# A nanobody against a STAS/SEC14 domain-containing protein from Maricaulis

Target sequence: MPVILEAGSPASLLLVRFSGTLAPDGAAEDLARISEESAGYSALLADWREAEIALSTIEFMSLTDDWFRMPAARLKAAHIFHAERHKDQAMLFQTKGFLVGGQFRVFSEYGEARSWLDAWTGPRA

Starting nanobody, numbered sequentially along its chain: DVQLVESGGGLVQPGGSLRLSCAYSGSIDRVAAVDWYRQAPGKERELVAGIEAGGDDYADSTNYADSVKGRFTISRDSAKNTVYLQMNSLKPEDTAVYYCNAIVLQNLPAYNYWGQGTQVTVSS

A model of the two together, with the target as the first chain:
């Protein structure tokens, strides 16, 4: 299983770590699992830096479209991609997310991601 | 081509106020979000405040670091292509270089742009 899920600090934070190959067969199931587990959490930190993303551009775009339709995408989320290996994927993920809306950011460094994620969120009117 | 220019930094006494500006220009379809970060010497860059543009009928959404809540206010003036950070009740711990980061859509894709930074020094 290339995806590890655990409660963070605070316990309302879901930590997601991708640690293997994300392939066309199984990628959608992995995201669906994350979304199901997210039901008891208020925020999500997803670390993609160790992932081998074995998806074509079209496959990755489709996967991100699916993600942003899932309940988990409504959580405040920080996503961390490898600055060099995932440059294109990070840009596509960010683009798709902003087109559909959501409270999220994409980073290449854990400290910045965590700093943003920990920030107090004002009410959305 | 997109540019971000920070301004408004300077030297101020504890308890004082400053207003930082992040002016953006260039080939921009939409600015989705603007975040202010700061970096003190020897420290990692940290979020200070962020603003996301709301949709139709929705107000902008804002975020603040715990250390600045109640003292700093982020706001946006779309007509002037500028985001502001109003910093009140300044403390020596606020001393840092402040950077703005904008997420900009130019049709496609969405891309991050950083300004050059503006120094804020809070000292007696």
């Amino acid at each position: 299983m290339p995806v590890i899920l655990e409660a963070g600090s605070p316990a309302s934070l879901l930590l997601v770590r991708f640690s293997g190959t994300l392939a066309p067969d199984g990628a959608a199931e992995d995201l669906a699992r994350i979304s199901e587990e997210s039901a008891g959490y208020s925020a999500l930190l997803a670390d993609w830096r160790e992932a081998e993303i074995a998806l074509s551009t079209i496959e990755f775009m489709s996967l991100t479209d699916d993600w942003f339709r899932m309940p988990a995408a409504r959580l405040k989320a920080a996503h961390i991609f490898h600055a060099e290996r995932h440059k294109d994927q990070a840009m596509l993920f960010q683009t798709k997310g902003f087109l559909v809306g959501g409270q999220f950011r994409v980073f290449s460094e854990y400290g910045e991601a965590r700093s943003w994620l920990d920030a107090w969120t004002g009410p959305r009117a | 081509d997109v540019q971000l220019v920070e301004s408004g930094g300077g030297l101020v006494q504890p308890g004082g106020s400053l207003r930082l500006s992040c002016a953006y220009s260039g080939s921009i379809d939409r600015v989705a979000a603007v975040d202010w970060y700061r970096q003190a010497p020897g420290k990692e860059r940290e979020l200070v405040a962020g603003i996301e543009a709301g949709g139709d009928d929705y107000a902008d959404s804002t975020n603040y670091a715990d250390s600045v809540k109640g003292r700093f206010t982020i706001s946006r003036d779309s007509a002037k292509n500028t985001v502001y950070l109003q910093m009140n009740s300044l403390k020596p711990e606020d001393t840092a270089v402040y950077y703005c980061n904008a997420i900009v859509l130019q049709n496609l894709p969405a891309y991050n742009y950083w300004g050059q930074g503006t120094q804020v020094t809070v000292s007696s």

Nothing was measured in a laboratory: structures and outcomes alike were computed predictions.

## The loops around the target's Gln94 and Phe98

The first candidate carried two mutations in the binder's CDR3 loop: arginine in place of Ile103, which had rested against the target's Gln94 and Phe98, and glutamine in place of Leu108, which had grazed its Thr95 and Leu99. Against the parent, here the starting design, the pair was predicted to leave a far poorer binder. No reliable binding geometry emerged, perhaps because a charge was unwelcome beside the Phe98 ring.

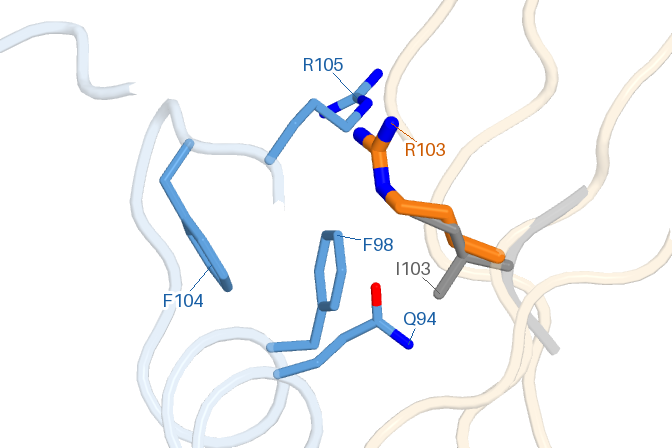
Arginine (orange) in place of Ile103 (gray), overlaid on the parent's pose, with target Gln94, Phe98, Phe104 and Arg105 (blue). The close-ups each come from a single predicted structure, whose polar contacts are dashed; the text follows the consensus of the predictions, so the two can differ.

In CDR1, tryptophan in place of Ala32 and serine in place of Ala33 altered two residues lying against target Phe98. This candidate was modelled as neither stronger nor weaker than the parent, which was retained. Trp32 still met Phe98, while Ser33 only brushed target Arg105. Gains elsewhere, including binder Arg30 against Phe98, may have offset the loss of Ile103's contact with that ring and of hydrogen bonds from binder Asn63 and Asn112.

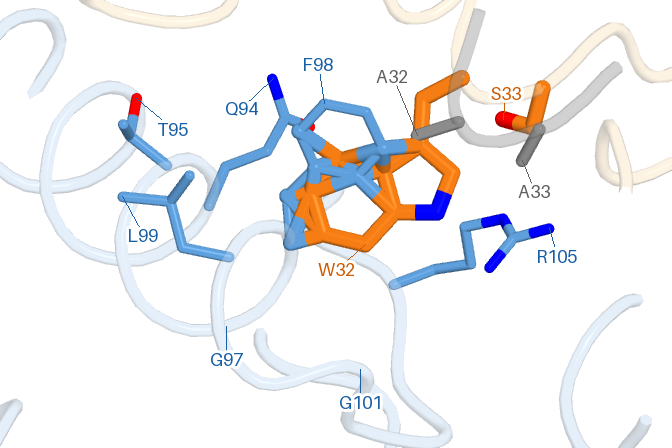
Tryptophan and serine in place of Ala32 and Ala33, with target residues including Phe98 and Arg105.

Next came isoleucine in place of Arg30 and phenylalanine in place of Leu108. The arginine had skimmed target Phe98 and Leu99, the leucine Thr95 and Leu99. Predicted affinity worsened. The candidate could not be placed with confidence, which such marginal contacts did not explain.

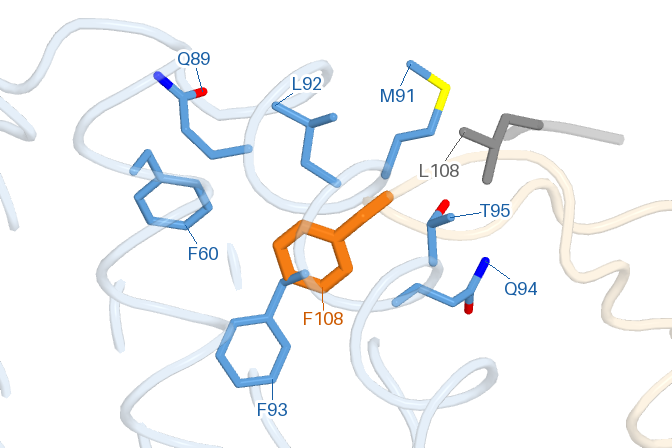
Phenylalanine in place of Leu108, overlaid on the parent's pose, with target residues including Met91, Leu92 and Thr95.

Asparagine in place of Ile103, on its own, changed the side chain facing target Gln94 and Phe98. The mutation was computed to be strongly affinity-reducing, and the complex became uncertain. Asparagine is close to isoleucine in size but polar, which suggested that the site needed a nonpolar surface.

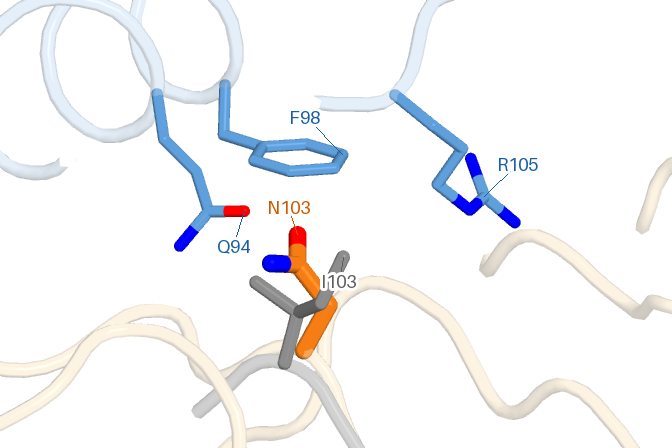
Asparagine in place of Ile103, overlaid on the parent's pose, with target Gln94, Phe98 and Arg105.

Leucine in place of the same Ile103 was paired with proline in place of Ala110, which had leaned on target Thr95 and hydrogen-bonded through its backbone to Gln94 and Thr95. By the model's reckoning, this was a far weaker binder than the parent, with no dependable pose. Proline lacks a backbone amide hydrogen and leucine branches differently from isoleucine, so either could have spoiled the fit.

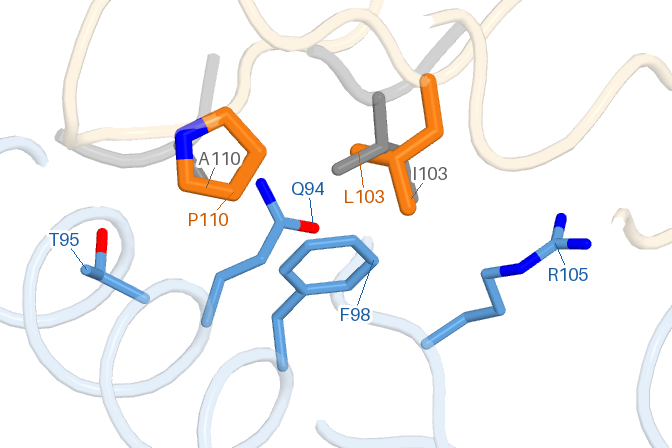
Leucine and proline in place of Ile103 and Ala110, with target Gln94, Thr95, Phe98 and Arg105.

## The surface spanning the target's Phe98 and Arg105

Phenylalanine in place of Ala32, a neighbour of target Phe98, came with valine in place of Ile51, a CDR2 residue that had scarcely reached target Arg105. This form was predicted to perform better than the parent and became the new parent. Both positions kept their partners. Contact between two aromatic rings was a plausible reason, although the valine's share was not separated.

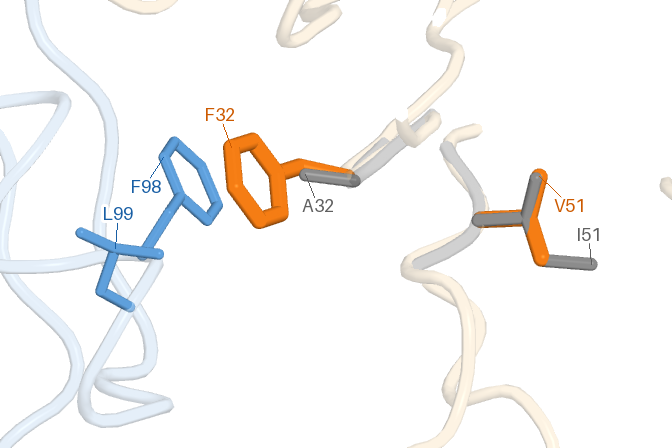
Phenylalanine and valine in place of Ala32 and Ile51, with target Phe98 and Leu99.

Threonine in place of Phe32 then removed the ring that had lain against target Phe98. This was predicted to leave a poorer binder than the parent. Thr32 still reached Phe98, and binder Tyr37 gained contact with target Glu112, but a small polar side chain probably covered Phe98 less well.

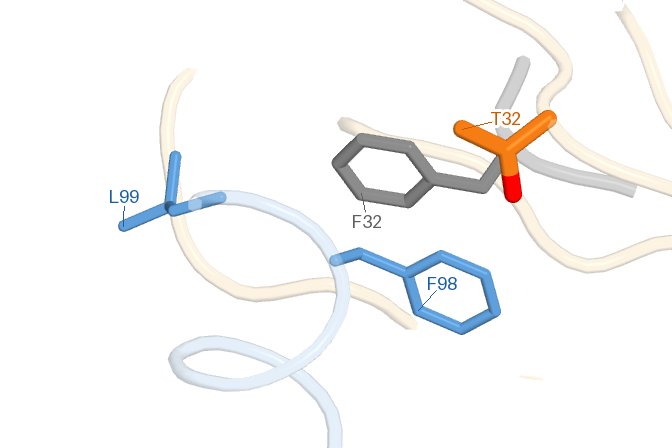
Threonine in place of Phe32, with target Phe98 and Leu99.

Another candidate had tryptophan in place of Phe32 and leucine in place of Tyr111, whose target partners had been Phe98 and Met91, respectively. It was modelled as much the weaker binder. Both contacts persisted, but binder Asn112 lost its hydrogen bond to target Gln94. The same bond had vanished in the earlier Trp32 candidate, hinting that the larger ring disturbed CDR3, though tryptophan was never tested alone.

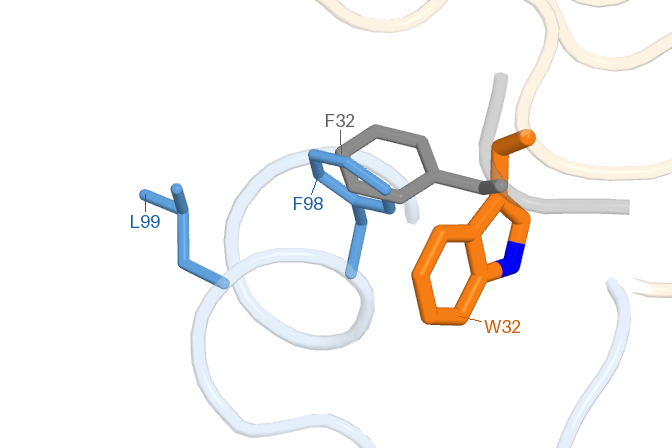
Tryptophan in place of Phe32, with target Phe98 and Leu99.

Glutamine in place of Asp35, which had formed a salt bridge with target Arg105, was combined with leucine in place of Ile103, beside target Gln94 and Phe98. Computed affinity fell sharply, and no trustworthy complex remained. Neutral glutamine cannot supply a salt bridge, but the reshaped side chain at 103 could equally have been responsible.

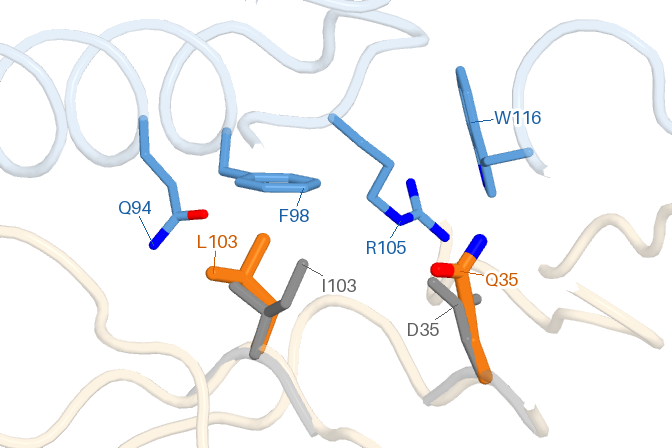
Glutamine and leucine in place of Asp35 and Ile103, overlaid on the parent's pose, with target Gln94, Phe98, Arg105 and Trp116.

Arginine in place of Glu52 reversed the charge of the other salt-bridge partner of target Arg105, while glycine in place of Tyr111 removed a side chain touching target Met91. The pair was classed as affinity-reducing in the prediction. Arg52 lay against target Phe98 and Gly101 and hydrogen-bonded to the Gly102 backbone. Gly111 made no lasting contact, and binder Ala110 lost its backbone bond to target Gln94. The new contacts apparently did not repay these losses.

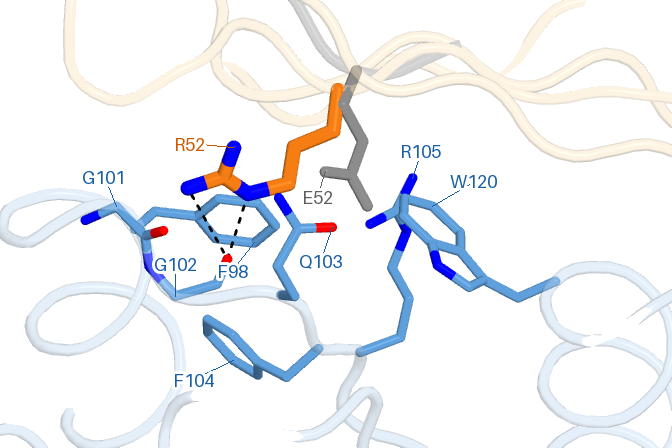
Arginine in place of Glu52, with target residues including Phe98, Gly101, Gly102 and Arg105.

Valine in place of Phe32 offered target Phe98 an aliphatic partner instead of an aromatic one. The model reckoned this a weaker binder than the parent. The contact survived, as it had with threonine, suggesting that nonpolar character was insufficient without the ring's broad face.

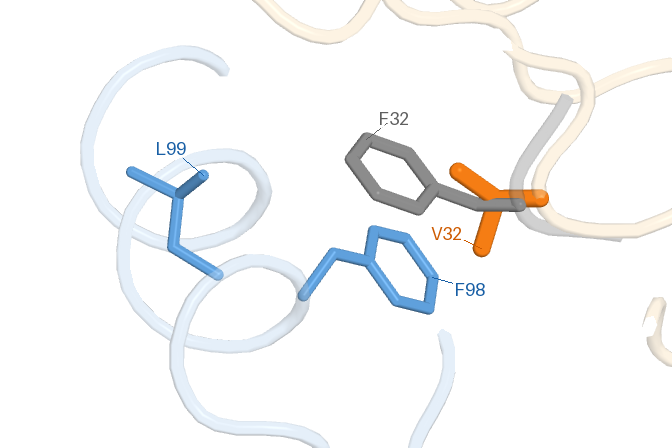
Valine in place of Phe32, with target Phe98 and Leu99.

## CDR3 along the target helix

Glycine in place of Ile103 and asparagine in place of Tyr111 changed residues that had together covered target Met91, Gln94 and Phe98. This form was expected to perform far worse than the parent. Its position on the target was unresolved, plausibly because both mutations stripped away nonpolar surface.

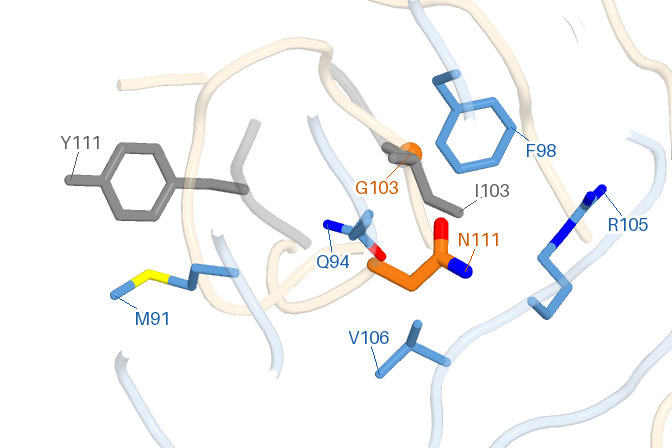
Glycine and asparagine in place of Ile103 and Tyr111, overlaid on the parent's pose, with target residues including Met91, Gln94 and Phe98.

Aspartate in place of Glu52 shortened an acid paired with target Arg105, and threonine in place of Ala110 added a hydroxyl where the backbone had bonded to target Gln94 and Thr95. The pair was predicted to make a better binder, and both mutations were carried forward. Asp52 kept the salt bridge, while Thr110 added side-chain hydrogen bonds to Gln94 and Thr95. Binder Pro109 also reached Thr95, although Tyr111 left target Met91. The added bonds were a likely benefit, but neither mutation was tested alone.

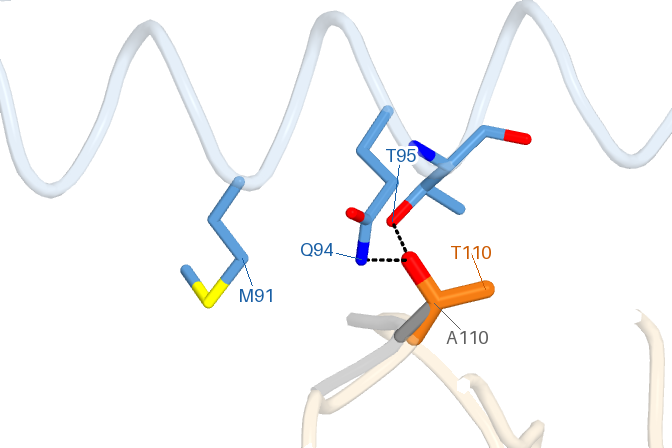
Threonine in place of Ala110, with target Met91, Gln94 and Thr95.

Tyrosine in place of Asn112 replaced an amide that had hydrogen-bonded to target Gln94. Built from the new parent, this candidate was modelled as by far the weaker binder. Tyr112 pressed against target Gln94 and Phe98 and bonded to the Val106 backbone, and binder Thr110 gained contacts too. These additions did not explain the outcome; possibly the lost amide bond mattered more, or the ring crowded the site.

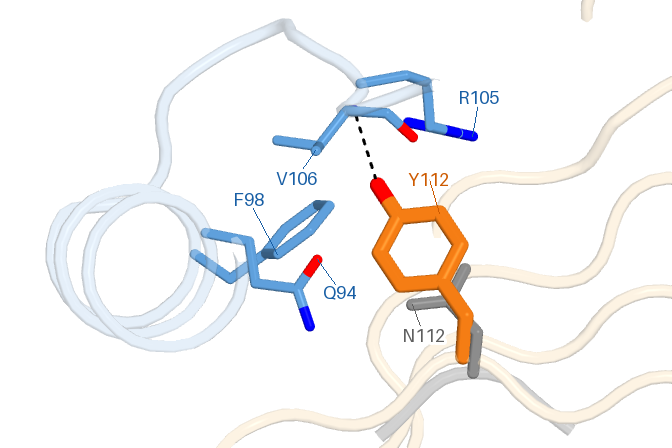
Tyrosine in place of Asn112, with target Gln94, Phe98, Arg105 and Val106.

Leucine in place of Pro109 changed a residue seated against target Met91 and Thr95. Predicted affinity improved, and the mutation was kept. Leu109 retained only the Met91 contact, but binder Tyr111 returned to Met91 and Thr110 settled against target Gln94. A longer nonpolar side chain on a freer backbone may have let the loop fit the helix more closely.

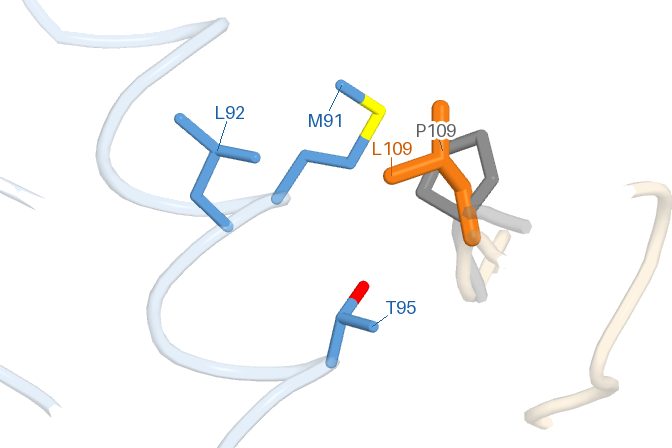
Leucine in place of Pro109, with target Met91, Leu92 and Thr95.

## The interface as a whole

The best design carried Phe32, Val51, Asp52, Leu109 and Thr110. Its interface was modelled with confidence, and it was predicted to bind far better than the starting nanobody.

Final sequence: DVQLVESGGGLVQPGGSLRLSCAYSGSIDRVFAVDWYRQAPGKERELVAGVDAGGDDYADSTNYADSVKGRFTISRDSAKNTVYLQMNSLKPEDTAVYYCNAIVLQNLLTYNYWGQGTQVTVSS

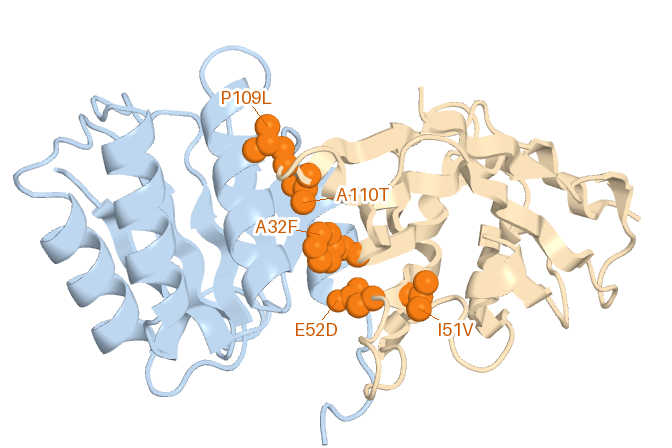
The final complex, with the target pale blue, the binder pale orange and the mutated side chains as orange spheres.

The predictions favored a binder that met the target helix with nonpolar side chains: phenylalanine at 32 and isoleucine at 103 against Phe98, and leucine at 109 and tyrosine at 111 against Met91. They favored compact hydrogen-bonding groups nearby, with threonine at 110 for target Gln94 and Thr95 and asparagine at 112 for Gln94, as well as acids at 35 and 52 for target Arg105. The binder's framework residues Arg45, Leu47, Thr62, Asn63, Tyr64 and Lys69 held the target's stretch from Glu112 to Gly122, but were never varied.

Single mutations argued against asparagine at 103, threonine or valine at 32, and tyrosine at 112. Less certainly, because they were seen only in pairs, the predictions also disfavored other replacements of Ile103, changes to Leu108, proline at 110, smaller residues at 111 and the loss of either negative charge facing target Arg105.